Design review of an antibody Fv against a Dyadobacter ferric uptake regulator family protein

The starting design was a 226-residue antibody Fv that sat against helices and a connecting loop of its target, a ferric uptake regulator family protein from Dyadobacter. All structures and outcomes here were computed, and no affinity was measured. Numbering is sequential along each chain and follows no antibody scheme.

Target sequence: MSIEEQILLYFDENNLRRSSKKILVAKYLTAYQTEVAAETLWIMIRQKRMNISIASVYQALKWLVDLGYATKILKGRKTLYQIKETTPLSN

Starting design: VH: EVQLQESGPSLVKPSQTLSLTCSVTGDSVSSGRWNWIRKFPGNKLEYMGYINRNEFISYNPSLESRISITRDTSKNQYYLQLNSVTTEDTATYFCARSGNDRVLDYWGQGTTLTVSS VL: QAVVTQESALTTSPGETVTLTCRSSTGAITPVIYANWVQEKPDHLFTGLIGGTSNRIPGVPARFSGSLIGDKAALTITGAQTEDEAIYFCALSTVFTAVFGGGTKLTVL

Here is the predicted structure of the unmutated complex.
């Protein structure tokens, strides 16, 4: 199950309204796959004509980390994020 | 030492489905990004799509309605399906690996597909 | 999409410096759109040279370098050698897809 599918399931199982911004950030983070700064993700998303604030990107990243879908990585003064590796249909 | 090798038919009839296999040695298809590219007569390259280590799949929008990329980690292989082929799909098909800077660093030798009645 | 334009052919001599260029019809190469360079030698022998616009792949000779010059991506071969005779493709990529240029045939005489 892809991370996007897991997130959609999470919203459904918890009776939450789906957040297009959280799904979008998760999609870009998963496509990037290695560690990346929030500002870099924000630039990439805006390149595709999406109107998203940097605050929304940070909120989505925090949400993904809190739920265990992403890892926050501190490298000196930089904060980076990385999607967690999925094992097929198991982790 | 990473090696990729394409396999599949050399001739397919119009309207049929093309199916190709990429066999990988020296690296795992469960890590990294695994791509399909084709080269048309006349030396034009077209990026087709990829599957990455998180099973995230992305396709060239021009092919999105016809293309499927999958993998089998137990065989260390990944696959291309292209539905409803026409003579315009005649090309040499390559599998290739890419890394963090998105360069296609290792390529297979390519397999030539002709679409003809 | 974008159309990626390269010189169709360039000729150089051993020891000379040559620069191949790559531009997008959209005119913008940003920090998140990578220019990548690959080399094709006879019999469909493709190898990667430059990723991330300027990052040389391990094992690629130091004479190859990638950069941005204005709104174009550039591959510079400093001190070209006869074995550098090949077709060079640039690709402009996002995290989702890529667009290849038409390729530059480099002749080294």
């Amino acid at each position: 199950m892809s991370i996007e599918e897991q997130i959609l399931l999470y919203f459904d199982e918890n009776n939450l309204r789906r957040s297009s911004k959280k799904i979008l950030v998760a999609k870009y983070l998963t496509a990037y796959q290695t560690e990346v700064a929030a500002e870099t993700l924000w630039i990439m998303i805006r390149q595709k004509r999406m109107n998203i604030s940097i605050a929304s990107v940070y909120q989505a990243l925090k949400w993904l980390v809190d739920l265990g879908y992403a890892t926050k990585i501190l490298k000196g003064r930089k904060t980076l994020y990385q999607i967690k590796e999925t094992t097929p249909l198991s982790n | 030492e990473v090696q990729l090798q394409e396999s599949g038919p050399s001739l397919v009839k119009p309207s049929q489905t093309l199916s190709l296999t990429c066999s990988v040695t020296g690296d795992s298809v469960s890590s990294g990004r695994w791509n399909w590219i084709r080269k048309f007569p006349g030396n034009k390259l077209e990026y087709m799509g990829y599957i990455n280590r998180n099973e995230f799949i992305s396709y060239n929008p021009s092919l999105e309605s016809r293309i499927s990329i999958t993998r089998d980690t137990s065989k260390n292989q990944y696959y291309l399906q292209l539905n409803s082929v026409t003579t315009e799909d005649t090309a040499t098909y390559f599998c290739a690996r890419s890394g963090n800077d998105r360069v296609l660093d290792y390529w297979g030798q390519g397999t030539t597909l002709t679409v003809s009645s | 999409q974008a159309v990626v334009t390269q010189e169709s052919a360039l000729t150089t001599s051993p020891g000379e410096t040559v620069t191949l260029t790559c531009r997008s019809s959209t005119g913008a190469i940003t920090p998140v759109i990578y220019a990548n360079w690959v080399q094709e030698k006879p019999d469909h022998l493709f190898t990667g040279l430059i990723g991330g616009t300027s990052n040389r792949i391990p094992g690629v000779p130091a004479r190859f370098s990638g950069s941005l010059i204005g709104d174009k991506a550039a591959l510079t071969i400093t001190g070209a050698q006869t074995e550098d005779e090949a077709i060079y493709f640039c690709a402009l990529s996002t995290v989702f897809t890529a667009v290849f240029g038409g390729g530059t045939k480099l002749t080294v005489l």

CDR-H2 lay along the end of one target helix. VH Phe56 rested on target Lys27, Thr30 and Ala31, and VH Asn54 touched Thr30. VH Asn52 hydrogen-bonded to the target's Thr30 backbone and to Gln33, while VH Arg53 formed a salt bridge with target Glu85. Nearby, VH Arg33 bonded to the backbone of target Ala31, and VH Asn100 met target Thr34.

The light chain's contribution was mostly nonpolar. VL Val95 lay against target Ala31, Tyr32 and Met44, VL Phe96 against target Lys27, Tyr28 and Ala31, and VL Val32 against target Ile43 and Met44. Each trial altered the best design so far, called the template.

Trial 1 made the substitution VH Asn54Tyr, and the variant was expected to bind more tightly than the starting design. Asparagine had touched only target Thr30. Tyrosine also reached Gln33 and Ile83 and hydrogen-bonded to both backbones, suggesting that a long ring with a polar tip suited this spot. VL Val95 gained contact with target Tyr28, although VH Arg53 lost its bond to the target Gln33 backbone. This variant became the template.

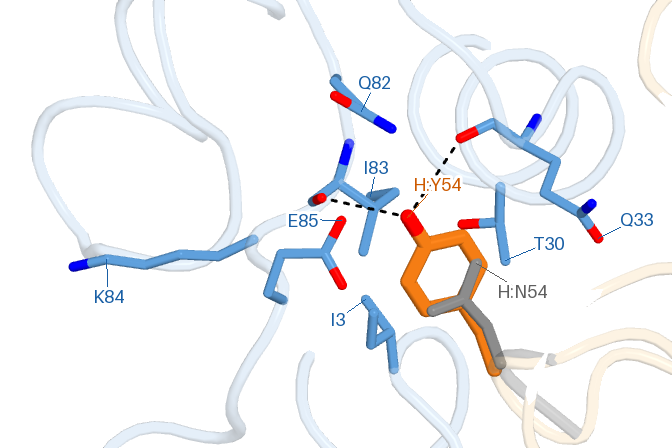
VH Asn54Tyr, with the old side chain in gray, the new one in orange, and target residues including Thr30, Gln33 and Ile83 in blue. Dashes in these pictures mark polar contacts in a single prediction; the text counts only contacts that most of the models share.

Trial 2 combined VH Arg53Lys, VH Asn100Ser and VL Thr94Asn. The takeaway was that predicted binding held steady. Lysine preserved the salt bridge to target Glu85, serine still met target Thr34, and the new VL asparagine only grazed target Lys48. The template was unchanged.

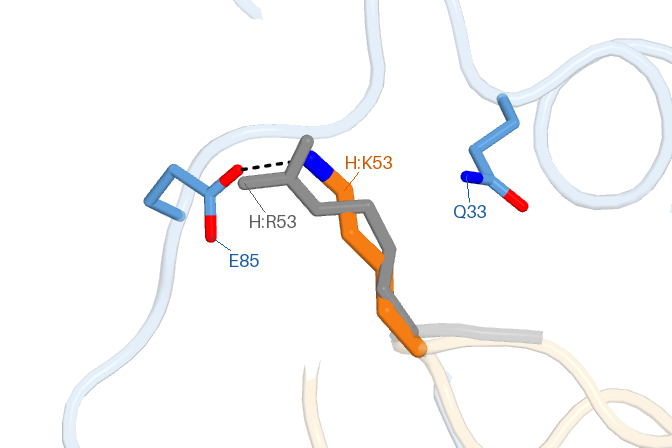
VH Arg53Lys beside target Gln33 and Glu85.

Trial 3 made VH Asn100Ser alone, which I'd call a loser for predicted binding. Serine touched target Thr34 as asparagine had, but VL Val95 lost contact with target Tyr28. The other substitutions in trial 2 may have offset this cost, though the contacts did not show how. VH Asn100 stayed.

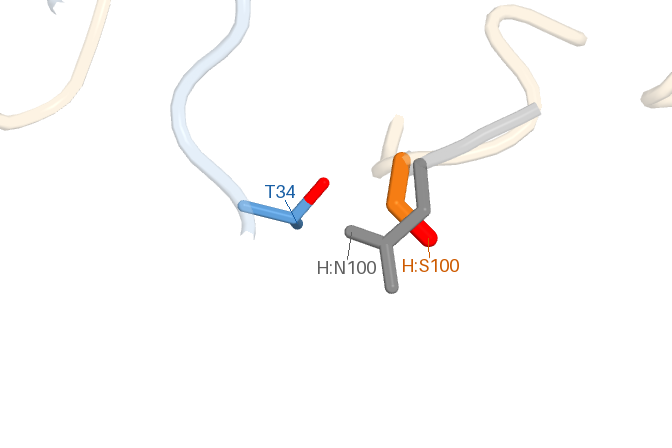
VH Asn100Ser beside target Thr34.

Trial 4, VH Tyr54Met, underperformed the template in the predictions. Methionine reached target Thr30, Ile83, Lys84 and Glu85, but gave up Gln33 and both backbone hydrogen bonds. The contact between VL Val95 and target Tyr28 also went. A flexible nonpolar chain apparently could not replace the ring and its hydroxyl, and tyrosine was retained.

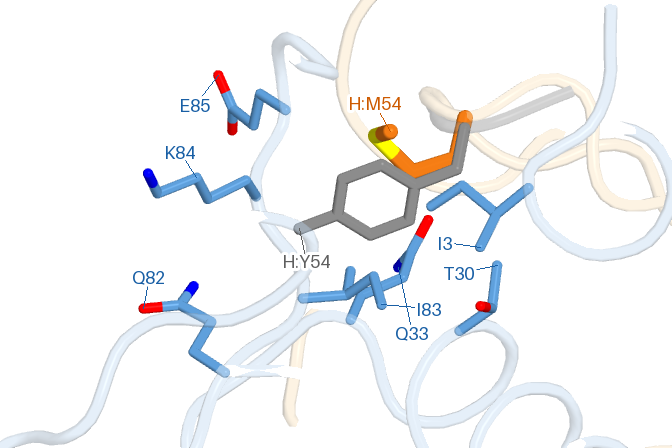
VH Tyr54Met with target residues including Thr30, Gln33, Ile83 and Glu85.

Trial 5 introduced VH Arg102Phe, and modelled recognition of the target improved over the template. Arginine had only brushed target Tyr32, and phenylalanine made no stable contact, so the benefit was probably indirect. VH Phe56 gained target Tyr28, and VL Thr94 and VL Phe96 both gained target Met44. This packing may have outweighed the hydrogen bonds lost from VH Arg33 to target Ala31 and from VH Asn52 and VH Tyr54 to target Gln33. The substitution was carried forward.

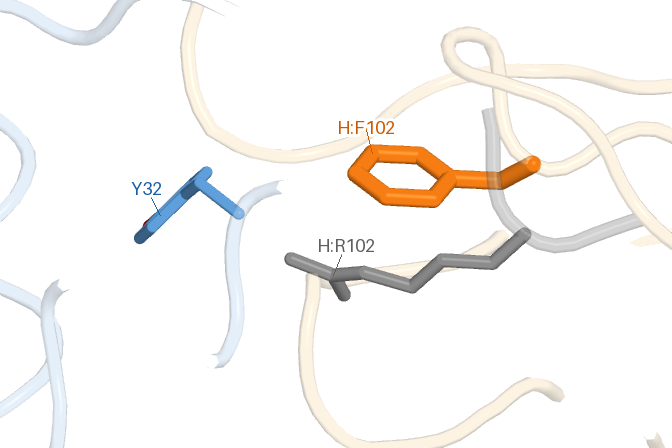
VH Arg102Phe near target Tyr32.

In trial 6, the binder bearing VH Tyr50Arg, VH Asn52Ser and VL Val95Tyr was predicted to engage the target far less tightly than the template. It could not be placed reliably, so its contacts were unknown. The set altered a hydrogen-bond partner of target Thr30, added charge near target Ala31 and enlarged a closely packed valine. Any of these could have hurt, and none was kept.

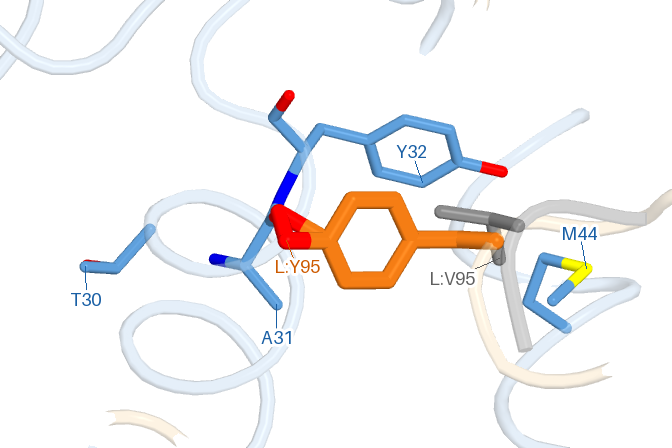
VL Val95Tyr with target Thr30, Ala31, Tyr32 and Met44.

Trial 7 made VL Val95Ala, and the variant was expected to bind far more weakly than the template. Valine had spanned target Ala31, Tyr32 and Met44, whereas alanine reached only Tyr32. VH Arg53 and VH Tyr54 also came away from target Gln33. Removing two methyl groups probably left a nonpolar patch underfilled, and new contacts elsewhere did not compensate. Valine stayed.

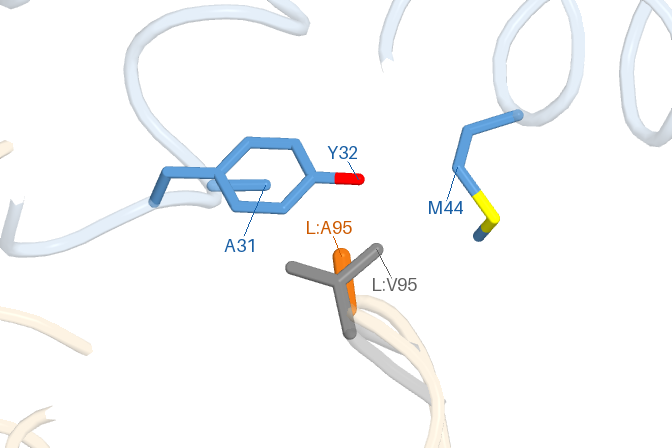
VL Val95Ala with target Ala31, Tyr32 and Met44.

Trial 8 combined VH Gly32Tyr, VH Asn52Asp and VH Phe56Tyr. The takeaway was that predicted binding deteriorated sharply, and no dependable complex emerged. Aspartate lacks the amide donor that asparagine could offer the target Thr30 backbone, and the tyrosines added bulk near target Gln33 and the helix before it. The individual effects could not be separated, and the template stood.

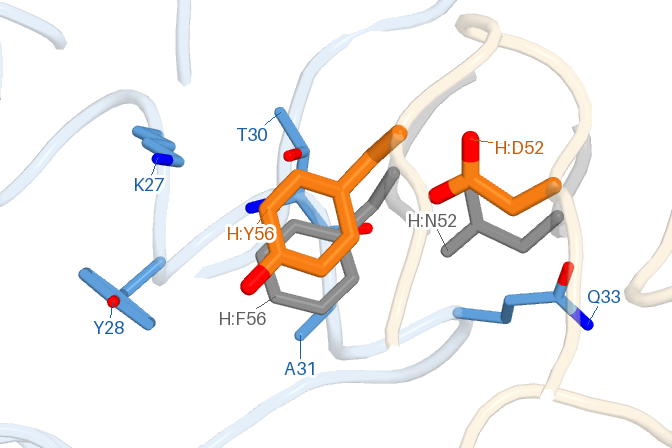
VH Phe56Tyr and VH Asn52Asp, laid onto the template's pose, with target Lys27, Tyr28, Thr30, Ala31 and Gln33.

Trial 9 brought together VH Tyr54Ala, VH Gly99Glu and VH Asn100Tyr, a set I'd call a heavy loser for predicted binding. Its position on the target was uncertain. Losing the ring that had covered target Thr30, Gln33 and Ile83 was a plausible cause, but so were the new charge in CDR-H3 and the extra bulk beside target Thr34. The set was dropped.

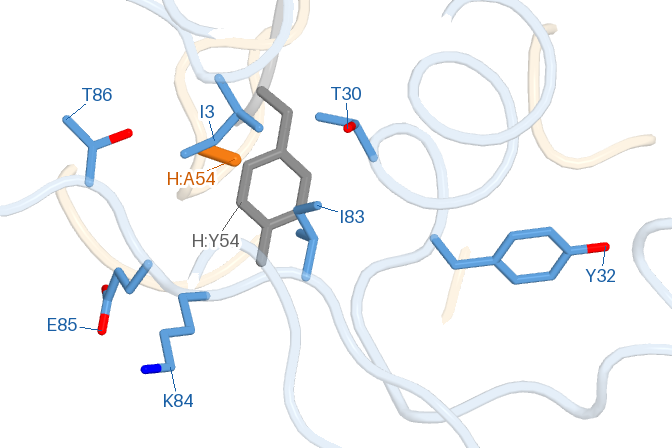
VH Tyr54Ala with target residues including Thr30, Ile83 and Glu85.

Trial 10, VH Arg53Lys alone, roughly matched the template in the predictions. Like arginine, lysine lay against target Gln33 and paired with Glu85, suggesting that either long, positive side chain would serve. The template kept arginine.

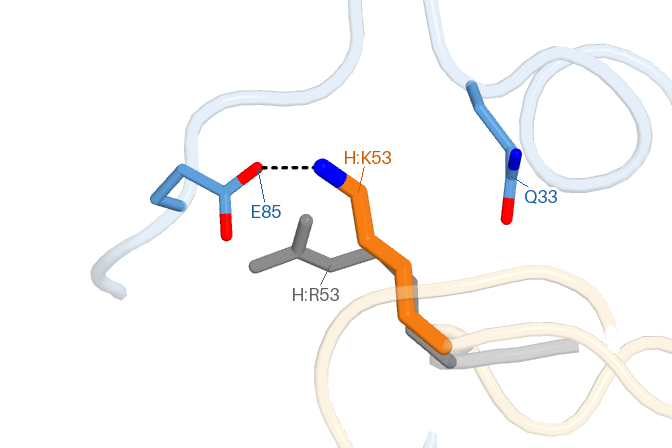
VH Arg53Lys with target Gln33 and Glu85.

Trial 11 introduced VH Gly99Ile, and modelled recognition was about equal to that of the template. Neither residue held a contact with the target, which may explain why the added bulk was tolerated. VH Tyr54 lost its contact with target Gln33 at no evident cost. The substitution was not adopted.

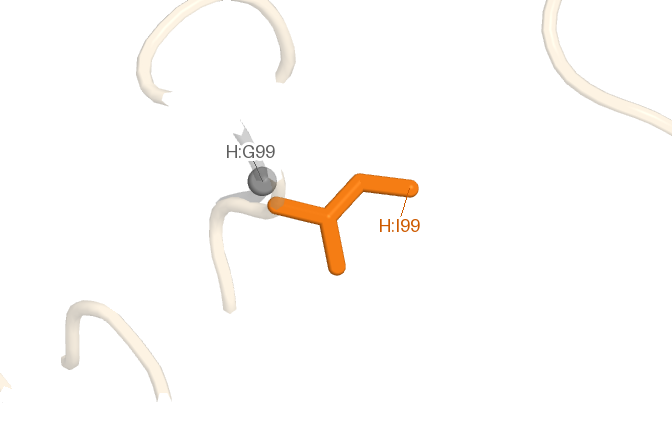
VH Gly99Ile, with no target residue close enough to be drawn.

In trial 12, the binder bearing VH Arg53Lys, VH Gly99Phe and VH Phe102Trp was predicted to engage the target more tightly than the template. Lysine kept the salt bridge to target Glu85 and added a backbone hydrogen bond to Gln33. Neither aromatic residue made steady contact, but VH Asn100 gained a backbone bond to target Gln33, VH Asn52 settled against that residue, and VH Asp101 met target Tyr32. Since lysine alone had been neutral, the rings may have helped by reshaping CDR-H3, although no single substitution could be credited. All three entered the template.

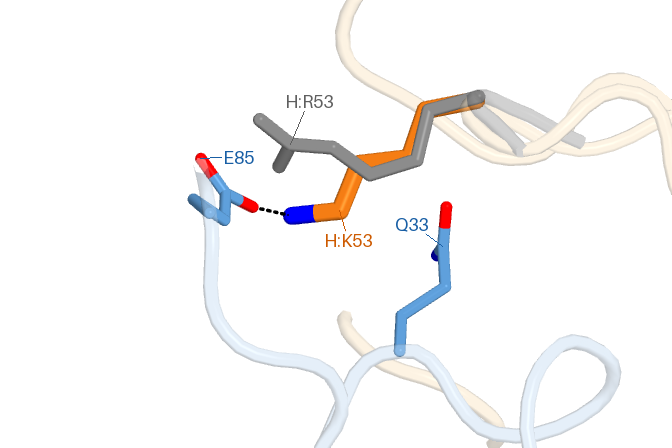
VH Arg53Lys alongside target Gln33 and Glu85.

Trial 13 combined VH Tyr50Ser, VH Asn52His and VL Phe96Leu, and the variant was expected to bind far more weakly than the template. It had no trustworthy pose. In the template, VH Asn52 bonded to the backbone of target Thr30 and Ala31, and VL Phe96 covered target Tyr28, Met44 and Lys48. Disturbing either could have mattered, as could removing the VH Tyr50 ring. None was kept.

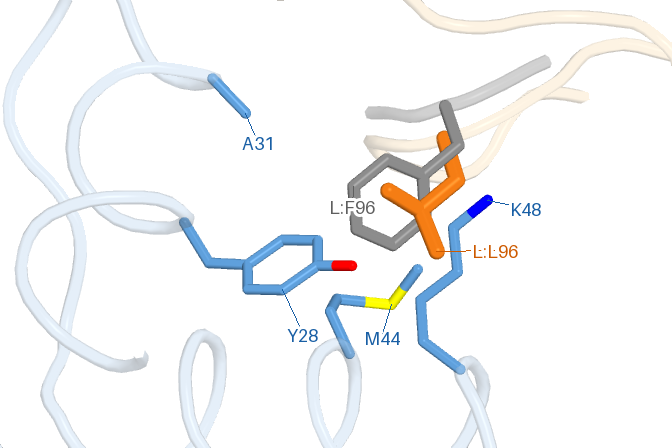
VL Phe96Leu, laid onto the template's pose, with target Tyr28, Ala31, Met44 and Lys48.

Trial 14 made VH Phe56Trp. The takeaway was that predicted binding fell steeply. Phenylalanine had fitted against target Lys27, Tyr28, Thr30 and Ala31. The larger indole may have crowded this helix face, though there was no reliable structure to confirm it. The template stood.

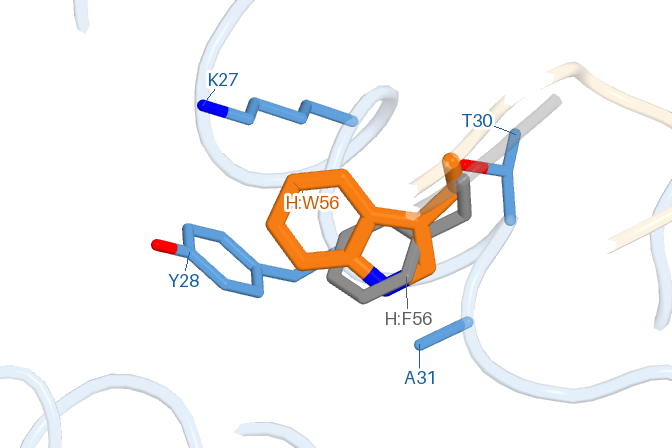
VH Phe56Trp, laid onto the template's pose, with target Lys27, Tyr28, Thr30 and Ala31.

Trial 15 made VH Phe56Gln, which I'd call a loser by a wide margin for predicted binding. Again the binder could not be placed with confidence. A flexible polar side chain presumably could not supply the flat, nonpolar surface that phenylalanine had laid on the helix. Together with trial 14, this suggested that both size and chemistry mattered. Phenylalanine stayed.

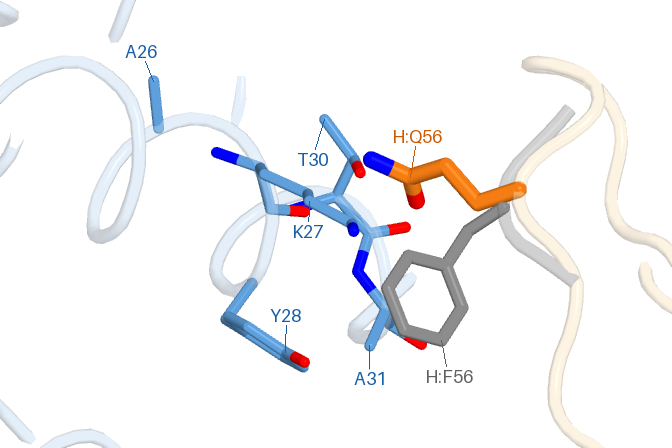
VH Phe56Gln, laid onto the template's pose, with target Ala26, Lys27, Tyr28, Thr30 and Ala31.

Trial 16, VH Asn52Ser, fell far short of the template in the predictions and gave no dependable pose. Serine was probably too short to reproduce asparagine's bonds to the backbone of target Thr30 and Ala31. This substitution could therefore have accounted for trial 6 by itself, though that did not clear its companions. Asparagine was retained.

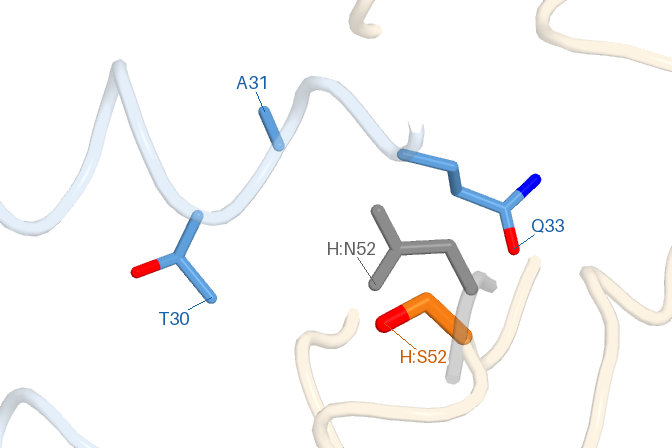
VH Asn52Ser with target Thr30, Ala31 and Gln33.

The best design overall came from trial 12 and carried VH Arg53Lys, Asn54Tyr, Gly99Phe and Arg102Trp, with VL unchanged. It was predicted to bind far better than the start, and its interface was modelled with confidence.

Final design: VH: EVQLQESGPSLVKPSQTLSLTCSVTGDSVSSGRWNWIRKFPGNKLEYMGYINKYEFISYNPSLESRISITRDTSKNQYYLQLNSVTTEDTATYFCARSFNDWVLDYWGQGTTLTVSS VL: QAVVTQESALTTSPGETVTLTCRSSTGAITPVIYANWVQEKPDHLFTGLIGGTSNRIPGVPARFSGSLIGDKAALTITGAQTEDEAIYFCALSTVFTAVFGGGTKLTVL

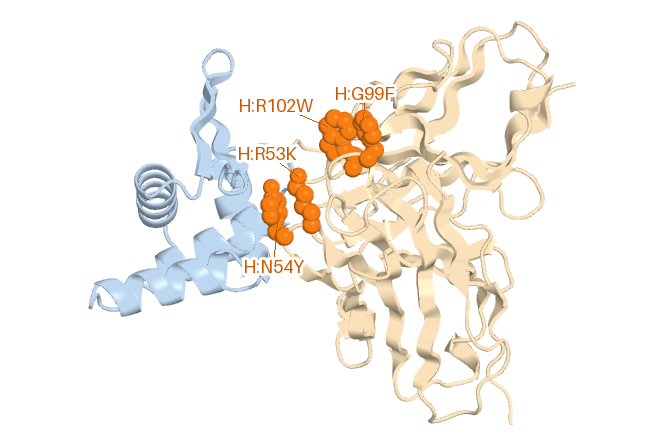
The whole final complex, with the target in pale blue, the binder in pale orange and the side chains that differ from the start as orange spheres.

The predictions favored a binder that covered target Lys27, Tyr28, Ala31, Tyr32 and Met44 with closely fitting nonpolar side chains: phenylalanine at VH 56 and valine at VL 95. VL Phe96 shared that surface but was never changed alone. Along the neighboring polar stretch, they favored asparagine at VH 52 for the backbone of target Thr30 and Ala31, and accepted lysine or arginine at VH 53 for target Glu85. Tyrosine was preferred at VH 54, where it finally rested on target Thr30 and Ile83 and hydrogen-bonded to Glu85.

In CDR-H3, the favored design held target Tyr32 to Thr34 through VH Asn100 and VH Asp101. An aromatic residue at VH 102 seemed to help indirectly, and VH 99 tolerated nonpolar bulk. The predictions argued against shortening VH Asn52, VH Asn100 or VL Val95, giving up VH Tyr54, or exchanging VH Phe56 for a larger ring or a polar chain.